The starting design was a 124-residue nanobody directed at a putative transcriptional regulator from Terriglobus, possibly a single domain of that protein.

Target sequence: MSKKKDKPEKPAATTIAEDAAAMHAISRALADPRRVEVLRMIACSESTSCMDLRTAMTMNPATLSHHMKQLETAGLIETRRDGKLVRATLRKKTWKSYLAHLKSFAA

Starting nanobody: QVQLVESGGGLVQAGGSLKVSCAASGRTSNINMMAWFRQAPGKEREFVSGILRSGRTAYADSVKGRFTISRDNTKNTVSLQMDSLKPEDTAVYYCAAGYGPFLSSLREEFMDYWGQGTQVTVSS

This is the structural model for those sequences.
């Protein structure tokens, strides 16, 4: 009778504490309703330019740049230069891992 | 886009040691998770070990105490030192990388990029 033990263990107490700090960092990035709307708009398209976001949200470039940086630092979006434009995409697997982490609270 | 290239695989006698390495290239600045998975013939791919940019590590029970993962954040490389090798360790070893920040995300479904694998064969 073989017992299968080669998968990652469920989080230990120290893993939970370390993951809590990472969870808080993402949650902090999502605590601004304008920044959440920026994220939502990025998530609703395959690739979003900063110009499209500025136009849609009536947001000045410095404010948008700040929100984009906060989302990128939290690992929620990726930005890339496309010519003179900066484009953003959602990092879906990071987003899904954050949701899975929150779901584990109620499991 | 990130590319992962493994190296260091080969044939080794049971009880021996081998080191595999993985170099990440491309847009690597936000890669947080790096990990090793392995797949033996006829078996599902399984987690071996992972490491976050912070240096936090996780290991499958089957390799704890025998394998040591390390990472060079400056060169975006991860290495797996494999000691006390057993025939059961024979597999293709895959490097994987991802953006997620959680130790609990060191799972196949949360990895963003995969290498093509390197063969490790442990003879008895």
């Amino acid at each position: 009778m073989s017992k299968k033990k080669d998968k990652p263990e469920k989080p230990a107490a120290t893993t939970i504490a370390e993951d809590a700090a990472a969870m808080h960092a993402i949650s902090r990035a999502l605590a601004d309703p304008r920044r959440v709307e920026v994220l939502r708009m990025i998530a609703c398209s395959e690739s979003t330019s900063c110009m499209d976001l500025r136009t849609a949200m009536t947001m000045n470039p410095a404010t948008l740049s700040h929100h984009m940086k906060q989302l990128e630092t939290a690992g929620l979006i990726e930005t890339r230069r496309d010519g003179k434009l900066v484009r953003a995409t959602l990092r879906k697997k990071t987003w899904k891992s954050y949701l899975a982490h929150l779901k584990s609270f109620a499991a | 886009q990130v590319q992962l290239v493994e190296s260091g695989g080969g044939l080794v006698q049971a009880g021996g040691s081998l080191k595999v390495s993985c170099a990440a290239s491309g847009r690597t600045s936000n890669i947080n998770m790096m990990a090793w998975f392995r797949q033996a013939p006829g078996k599902e791919r399984e987690f071996v070990s992972g490491i976050l940019r912070s240096g936090r590590t996780a290991y499958a029970d089957s390799v704890k105490g025998r394998f040591t993962i390390s990472r060079d954040n400056t060169k975006n490389t991860v290495s797996l030192q494999m000691d006390s090798l057993k025939p059961e360790d024979t597999a293709v070893y895959y490097c994987a990388a991802g953006y997620g920040p959680f130790l609990s995300s060191l799972r196949e479904e949360f990895m963003d990029y995969w290498g093509q694998g390197t063969q490790v064969t442990v003879s008895s």

All structures here were computed, and every effect on binding is a prediction drawn from them, not a measurement.

The nanobody laid its CDR3 loop against the target's helices. Binder Phe102 sat among target Asp19, Ala22, Met23, Ile26, Ser97, Tyr98 and His101, while binder Leu103 and Ser104 hydrogen-bonded to target Asp19. Elsewhere, binder Arg27, Arg56 and Lys64 formed salt bridges with target Glu78, Glu18 and Glu9, respectively. Each variant carried mutations in the binder alone and was compared with the parent sequence, the best design up to that point.

## Ser105 to Gln

With Ser105 changed to Gln in CDR3, the interface was predicted to become much weaker. The serine had only grazed target Ser97, and the variant could not be placed reliably on the target. The longer side chain may have been hard to accommodate in this version of the loop.

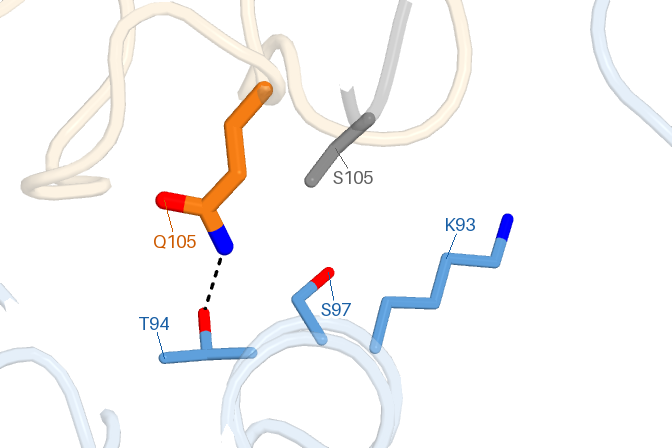
Ser105 to Gln, with the old side chain gray, the new one orange, and target Lys93, Thr94 and Ser97 blue. These views use one predicted model apiece and draw its polar contacts as dashes; a bond that most other predictions lack is treated as absent in the text.

## Leu52 to His

When Leu52 in CDR2 was mutated to His, the modelled target was held about as tightly as before. Leucine had no lasting contact, whereas histidine lay against target Glu18 and hydrogen-bonded to it. The bond perhaps only repaid the cost of stripping water from both groups, and the mutation was not kept.

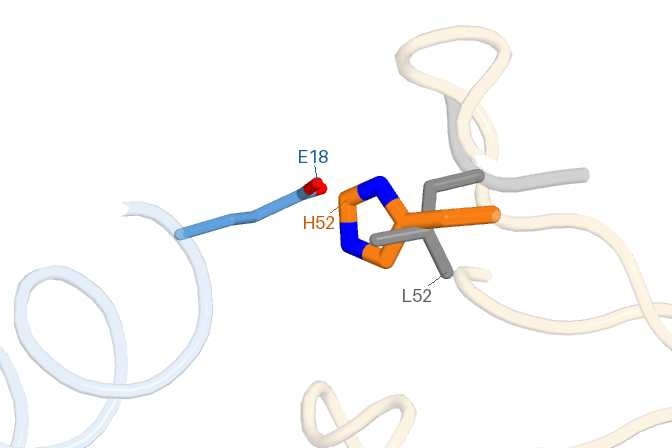
Leu52 to His beside target Glu18.

## Phe102 to Ile

Relative to the parent sequence, Phe102 to Ile was predicted to bind far worse. The CDR3 ring had spanned a largely nonpolar patch including target Met23, Ile26 and Tyr98, and no dependable binding arrangement emerged without it. A shorter, branched side chain probably could not cover the same surface.

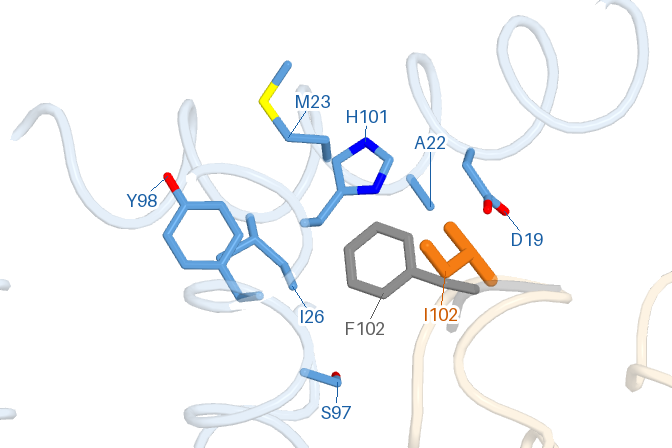
Phe102 to Ile, overlaid on the parent's pose, among target Asp19, Ala22, Met23, Ile26, Ser97, Tyr98 and His101.

## Ser105 to Gly and Phe110 to Pro

The variant combining Ser105 to Gly with Phe110 to Pro was a much weaker predicted binder than its parent. Phe110 had rested on target Lys96 and Ser97, with Ser105 brushing the latter, but the variant's position was uncertain. Glycine loosens a backbone and proline constrains it, so either could have disturbed CDR3, quite apart from the lost ring.

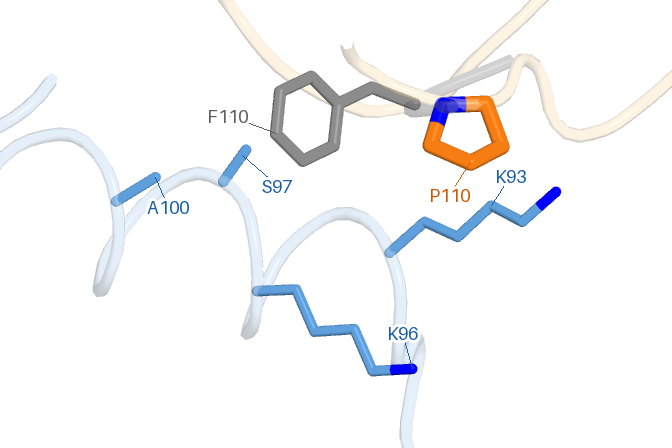
Phe110 to Pro, overlaid on the parent's pose, near target Lys93, Lys96, Ser97 and Ala100.

## Gly100 to Asn

The Gly100 to Asn variant engaged the target more strongly in the model than its parent did. Glycine had scarcely reached target Thr94 and Ser97. The new CDR3 amide hydrogen-bonded to target Ser97 and the backbone of target Lys93, plausibly fastening the loop to that helix.

Nearby, binder Pro101 met target Thr94, and binder Ser105 gained a hydrogen bond to target Ser97. Binder Phe110 exchanged its contact with target Ser97 for one with Lys93, which binder Asp112 no longer touched. This variant became the parent sequence.

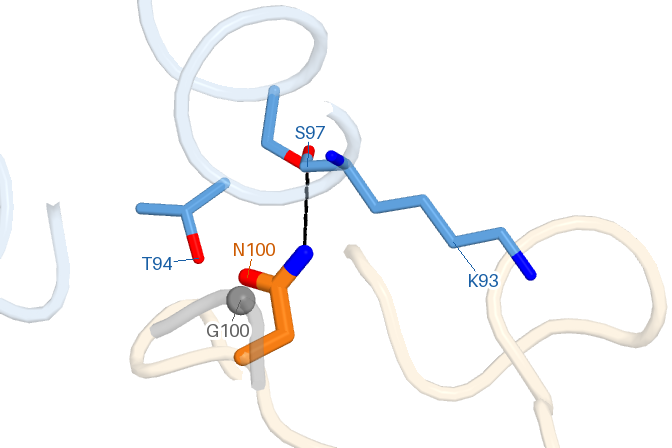
Gly100 to Asn beside target Lys93, Thr94 and Ser97.

## Leu52 to His alongside Asn100

With Leu52 changed to His, the binder was predicted to fall below its new parent. Neither side chain touched the target steadily here, and contacts were lost between binder Arg27 and target Arg80 and between binder Pro101 and target Thr94. Nothing at position 52 itself explained the decline.

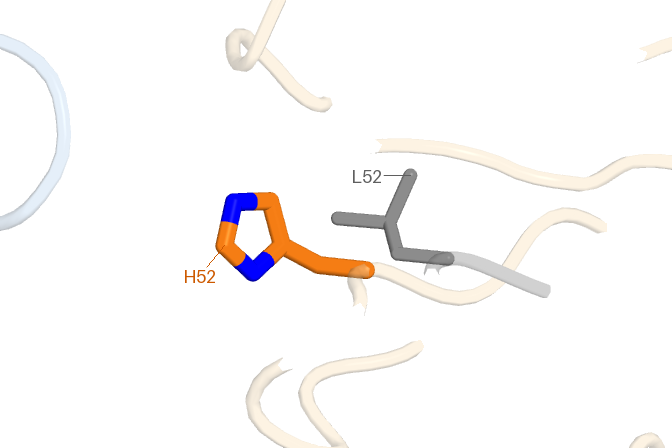
Leu52 to His, with no target residue close enough to be drawn.

## Leu103 to Ile

Mutation of Leu103 to Ile made the computed interface far weaker. In this parent, the CDR3 leucine leaned on target Glu18 and made a backbone hydrogen bond to target Asp19, whereas the variant found no convincing fit. Isoleucine branches closer to the main chain and may have crowded that bond.

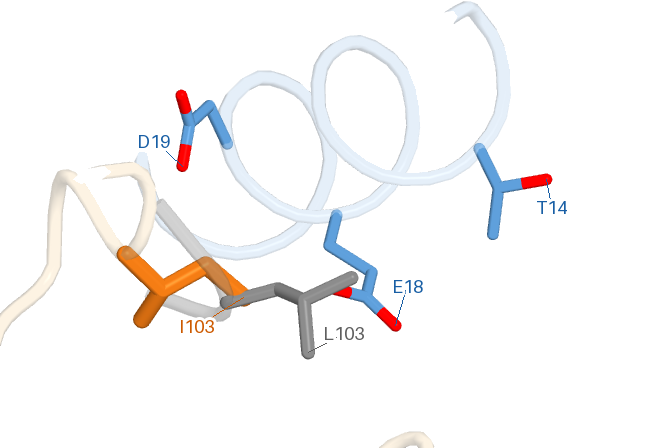
Leu103 to Ile near target Thr14, Glu18 and Asp19.

## Phe102 to Met

Once Phe102 was mutated to Met, the target was expected to be held much more weakly. The ring's broad contact with the target helices gave way to a poorly defined complex. Since flexible methionine fared badly as isoleucine had, the site seemed to need a flat aromatic shape as well as hydrophobicity.

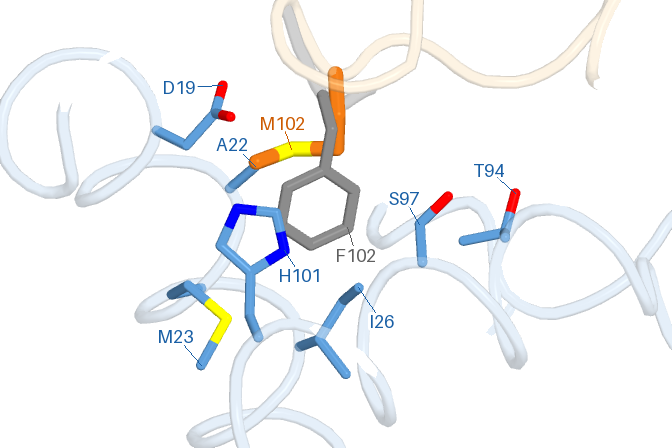
Phe102 to Met, overlaid on the parent's pose, among target Asp19, Ala22, Met23, Ile26, Thr94, Ser97 and His101.

## Asn30 to Val

Compared with the parent sequence, Asn30 to Val was computed to bind far worse. This CDR1 asparagine had hydrogen-bonded to Arg91 in a target loop. Valine has no side-chain group to accept such a bond, which may be why the variant lacked a reliable placement.

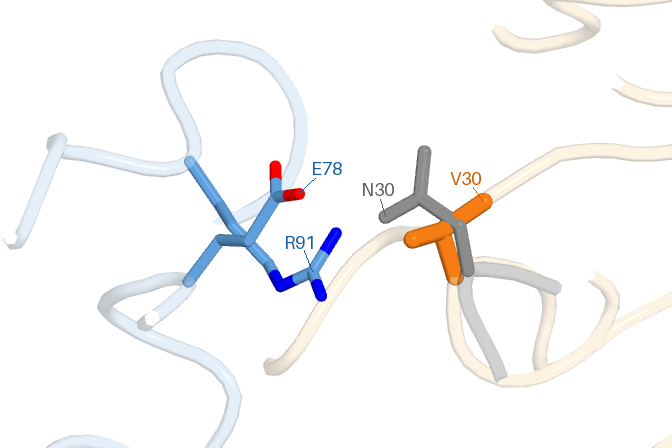
Asn30 to Val, overlaid on the parent's pose, near target Glu78 and Arg91.

## Tyr99 to Lys and Arg107 to Tyr

Tyr99 to Lys together with Arg107 to Tyr, both in CDR3, gave a much weaker predicted binder. Tyr99 had lain against target Arg91, while Arg107 had no consistent partner. The variant could not be positioned with confidence. Placing lysine beside a positive arginine was a plausible cause, but the mutations were not tested separately.

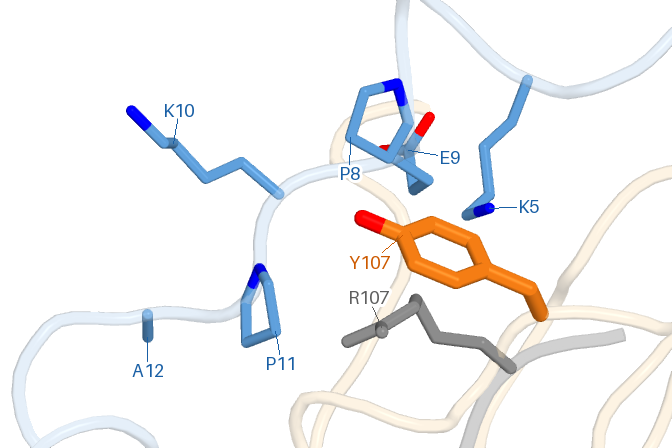
Arg107 to Tyr near target Lys5, Pro8, Glu9, Lys10, Pro11 and Ala12.

## Asn100 to Ser

The Asn100 to Ser variant engaged the modelled target less strongly than its parent did. Serine kept the hydrogen bond to target Ser97 but lost the one to the backbone of target Lys93, probably for lack of reach. The binder shifted, and its Arg27 and Pro101 left target Arg80 and Thr94, respectively. New contacts, including a hydrogen bond from binder Tyr99 to target Arg91, apparently did not compensate.

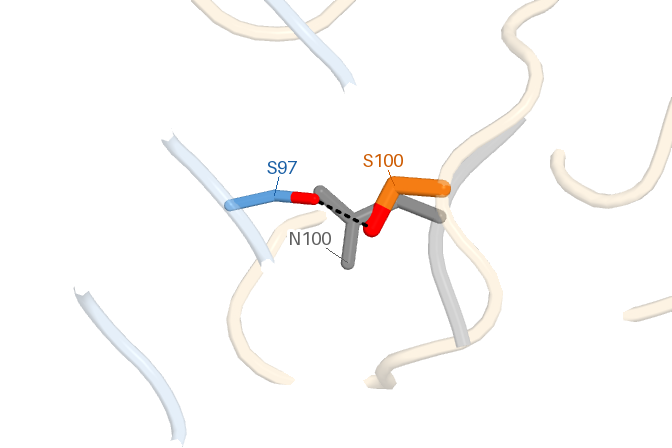
Asn100 to Ser beside target Ser97, with the old binder overlaid on the new pose.

## Asn100 to Tyr

With Asn100 mutated to Tyr, predicted binding fell far below that of the parent. The amide that had bonded to target Lys93 and Ser97 was gone, and no trustworthy arrangement remained. Tyrosine was probably too bulky for a space that glycine and serine had underused.

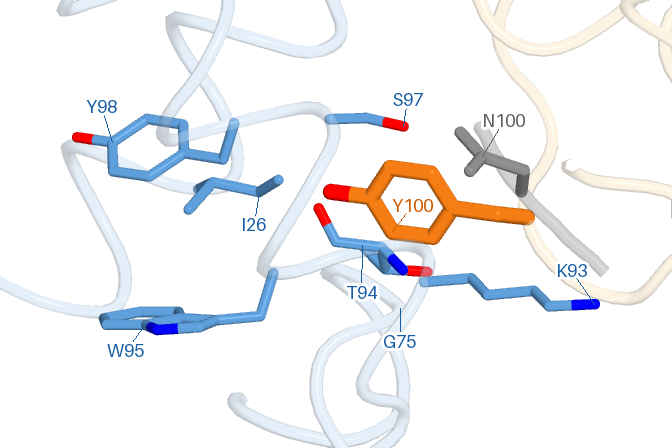
Asn100 to Tyr, overlaid on the parent's pose, among target Ile26, Gly75, Lys93, Thr94, Trp95, Ser97 and Tyr98.

## Asn30 to Lys

Under the Asn30 to Lys mutation, the interface was predicted to weaken greatly. A hydrogen-bonding partner of target Arg91 was replaced by a positive charge, and the binding geometry became uncertain. Repulsion may have contributed, although uncharged valine had also fared poorly.

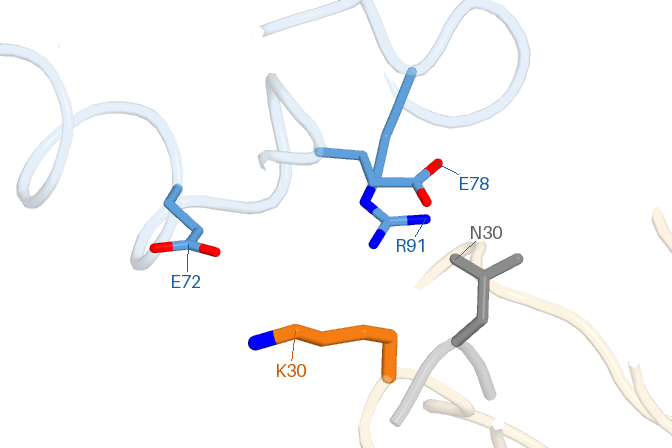
Asn30 to Lys, overlaid on the parent's pose, near target Glu72, Glu78 and Arg91.

## Arg56 to Ser and Ser105 to Gln

When Arg56 to Ser and Ser105 to Gln were introduced together, the target was predicted to be held more tightly. In CDR2, Arg56 had by now merely rested against target Glu18. Serine kept that contact and added a hydrogen bond, and in the shifted pose binder Ser54 bonded to the same glutamate. Short hydroxyl side chains may have allowed a closer fit around the carboxylate.

In CDR3, position 105 traded its hydrogen bond to target Ser97 for packing against target Ala100. Binder Asn100 settled against target Ser97 but lost its bond to target Lys93, and binder Asp61 approached the like-charged target Glu9. Gln105 alone had been strongly unfavorable in the starting design, so its effect seemed to depend on context, and neither mutation could be credited separately. Both entered the parent sequence.

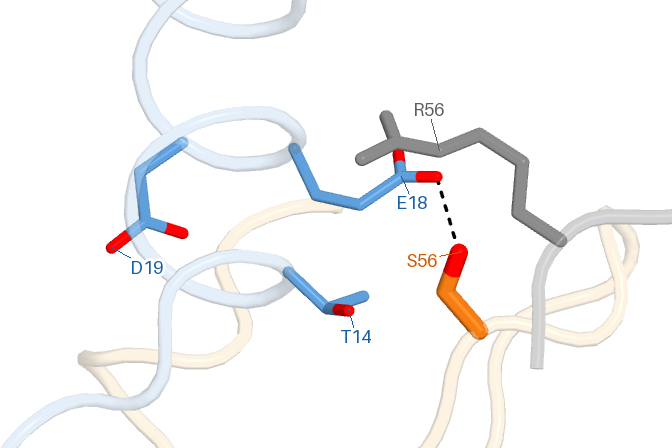
Arg56 to Ser near target Thr14, Glu18 and Asp19.

## Asn30 to Ser

Against this new parent, Asn30 to Ser was expected to bind far worse. The asparagine now only skimmed target Arg91, yet the variant had no well-defined position on the target. So faint a contact did not explain the loss; with valine and lysine also disfavored, asparagine may have supported the shape of CDR1.

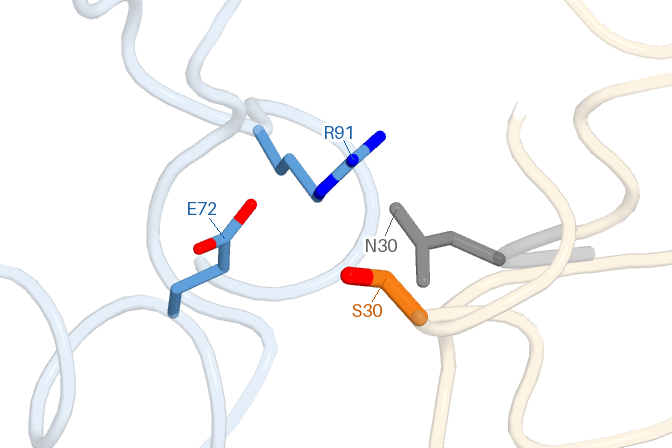
Asn30 to Ser near target Glu72 and Arg91.

## Ser56 to Thr and Leu106 to Arg

The variant pairing Ser56 to Thr with Leu106 to Arg was computed to be a much weaker binder. Ser56 had hydrogen-bonded to target Glu18, while Leu106 in CDR3 had no regular contact. No credible complex emerged for the variant. Either threonine's extra methyl group or arginine's charge could have upset the fit.

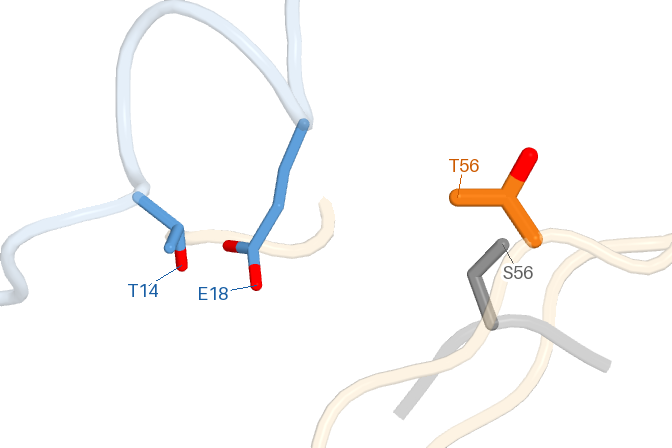
Ser56 to Thr near target Thr14 and Glu18.

## Leu52 to His alongside Ser56, Asn100 and Gln105

In this background, the Leu52 to His variant was predicted to engage the target more strongly than its parent did. Leucine already touched target Glu18, and histidine preserved that packing while adding a hydrogen bond, although binder Arg27 lost its salt bridge to target Glu78. The same hydrogen bond had brought no clear gain in the starting design. Here, binder Ser54 and Ser56 may have held the glutamate ready to receive it. His52 was carried forward.

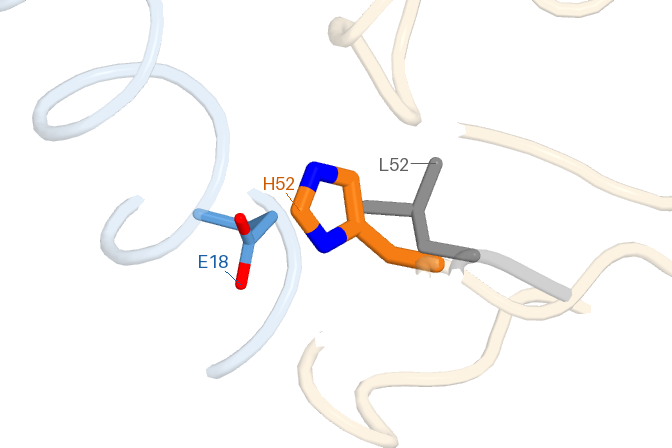
Leu52 to His beside target Glu18.

## Ser29 to Phe

With Ser29 changed to Phe in CDR1, the binder stood far below its parent in predicted binding. Neither residue made persistent contact with the target, but binder Gln105 lost its packing against target Ala100 and His101. The effect was presumably indirect, and the contacts did not reveal its route.

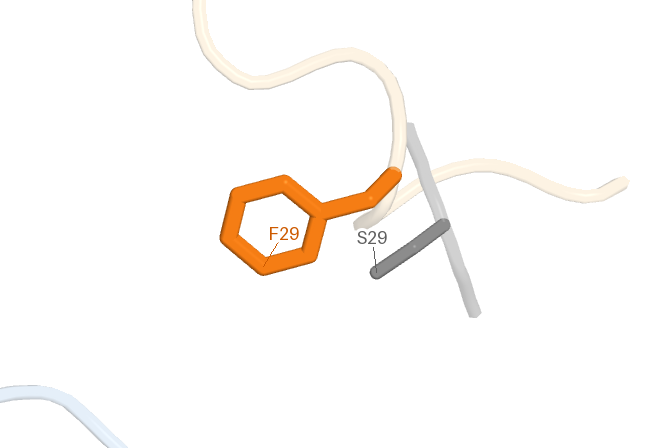
Ser29 to Phe, with no target residue close enough to be drawn.

## What the predictions favored

The best design combined Leu52 to His, Arg56 to Ser, Gly100 to Asn and Ser105 to Gln. It was predicted to bind far better than the starting nanobody, with moderate confidence in the modelled interface.

Final sequence: QVQLVESGGGLVQAGGSLKVSCAASGRTSNINMMAWFRQAPGKEREFVSGIHRSGSTAYADSVKGRFTISRDNTKNTVSLQMDSLKPEDTAVYYCAAGYNPFLSQLREEFMDYWGQGTQVTVSS

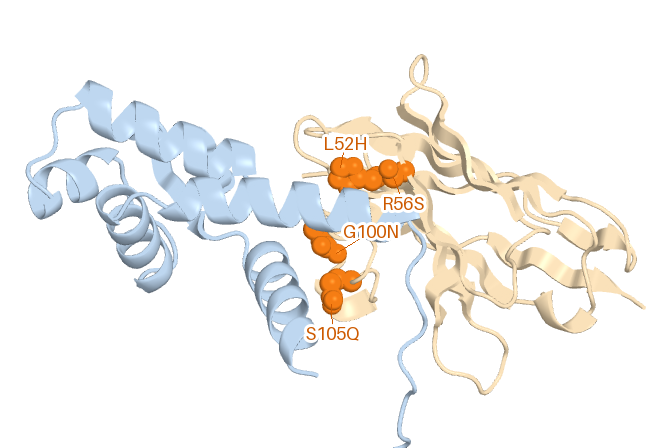
The whole final complex, with the target pale blue, the binder pale orange and side chains that differ from the start as orange spheres.

The predictions favored an aromatic anchor flanked by well-fitted polar groups. Binder Phe102 covered the patch around target Met23, Ile26 and Tyr98, while binder Leu103 and Ser104 bonded to target Asp19. Asparagine best suited binder position 100, opposite target Ser97, with binder Gln105 and Phe110 resting on target Ala100. Target Glu18 was best served by a cluster of hydrogen-bond donors, binder His52, Ser54 and Ser56, and target Arg91 was paired with binder Tyr99.

In the binder, the models argued against aliphatic replacements for Phe102, isoleucine at 103, smaller or much larger residues at 100, phenylalanine at 29 and every tested replacement of Asn30. Lys99, Pro110, Thr56 and Arg106 remained suspect, having appeared only in unfavorable pairs. His52 and Gln105 were favored only in particular company, so a mutation rejected in one parent sequence could merit another look after the interface had shifted.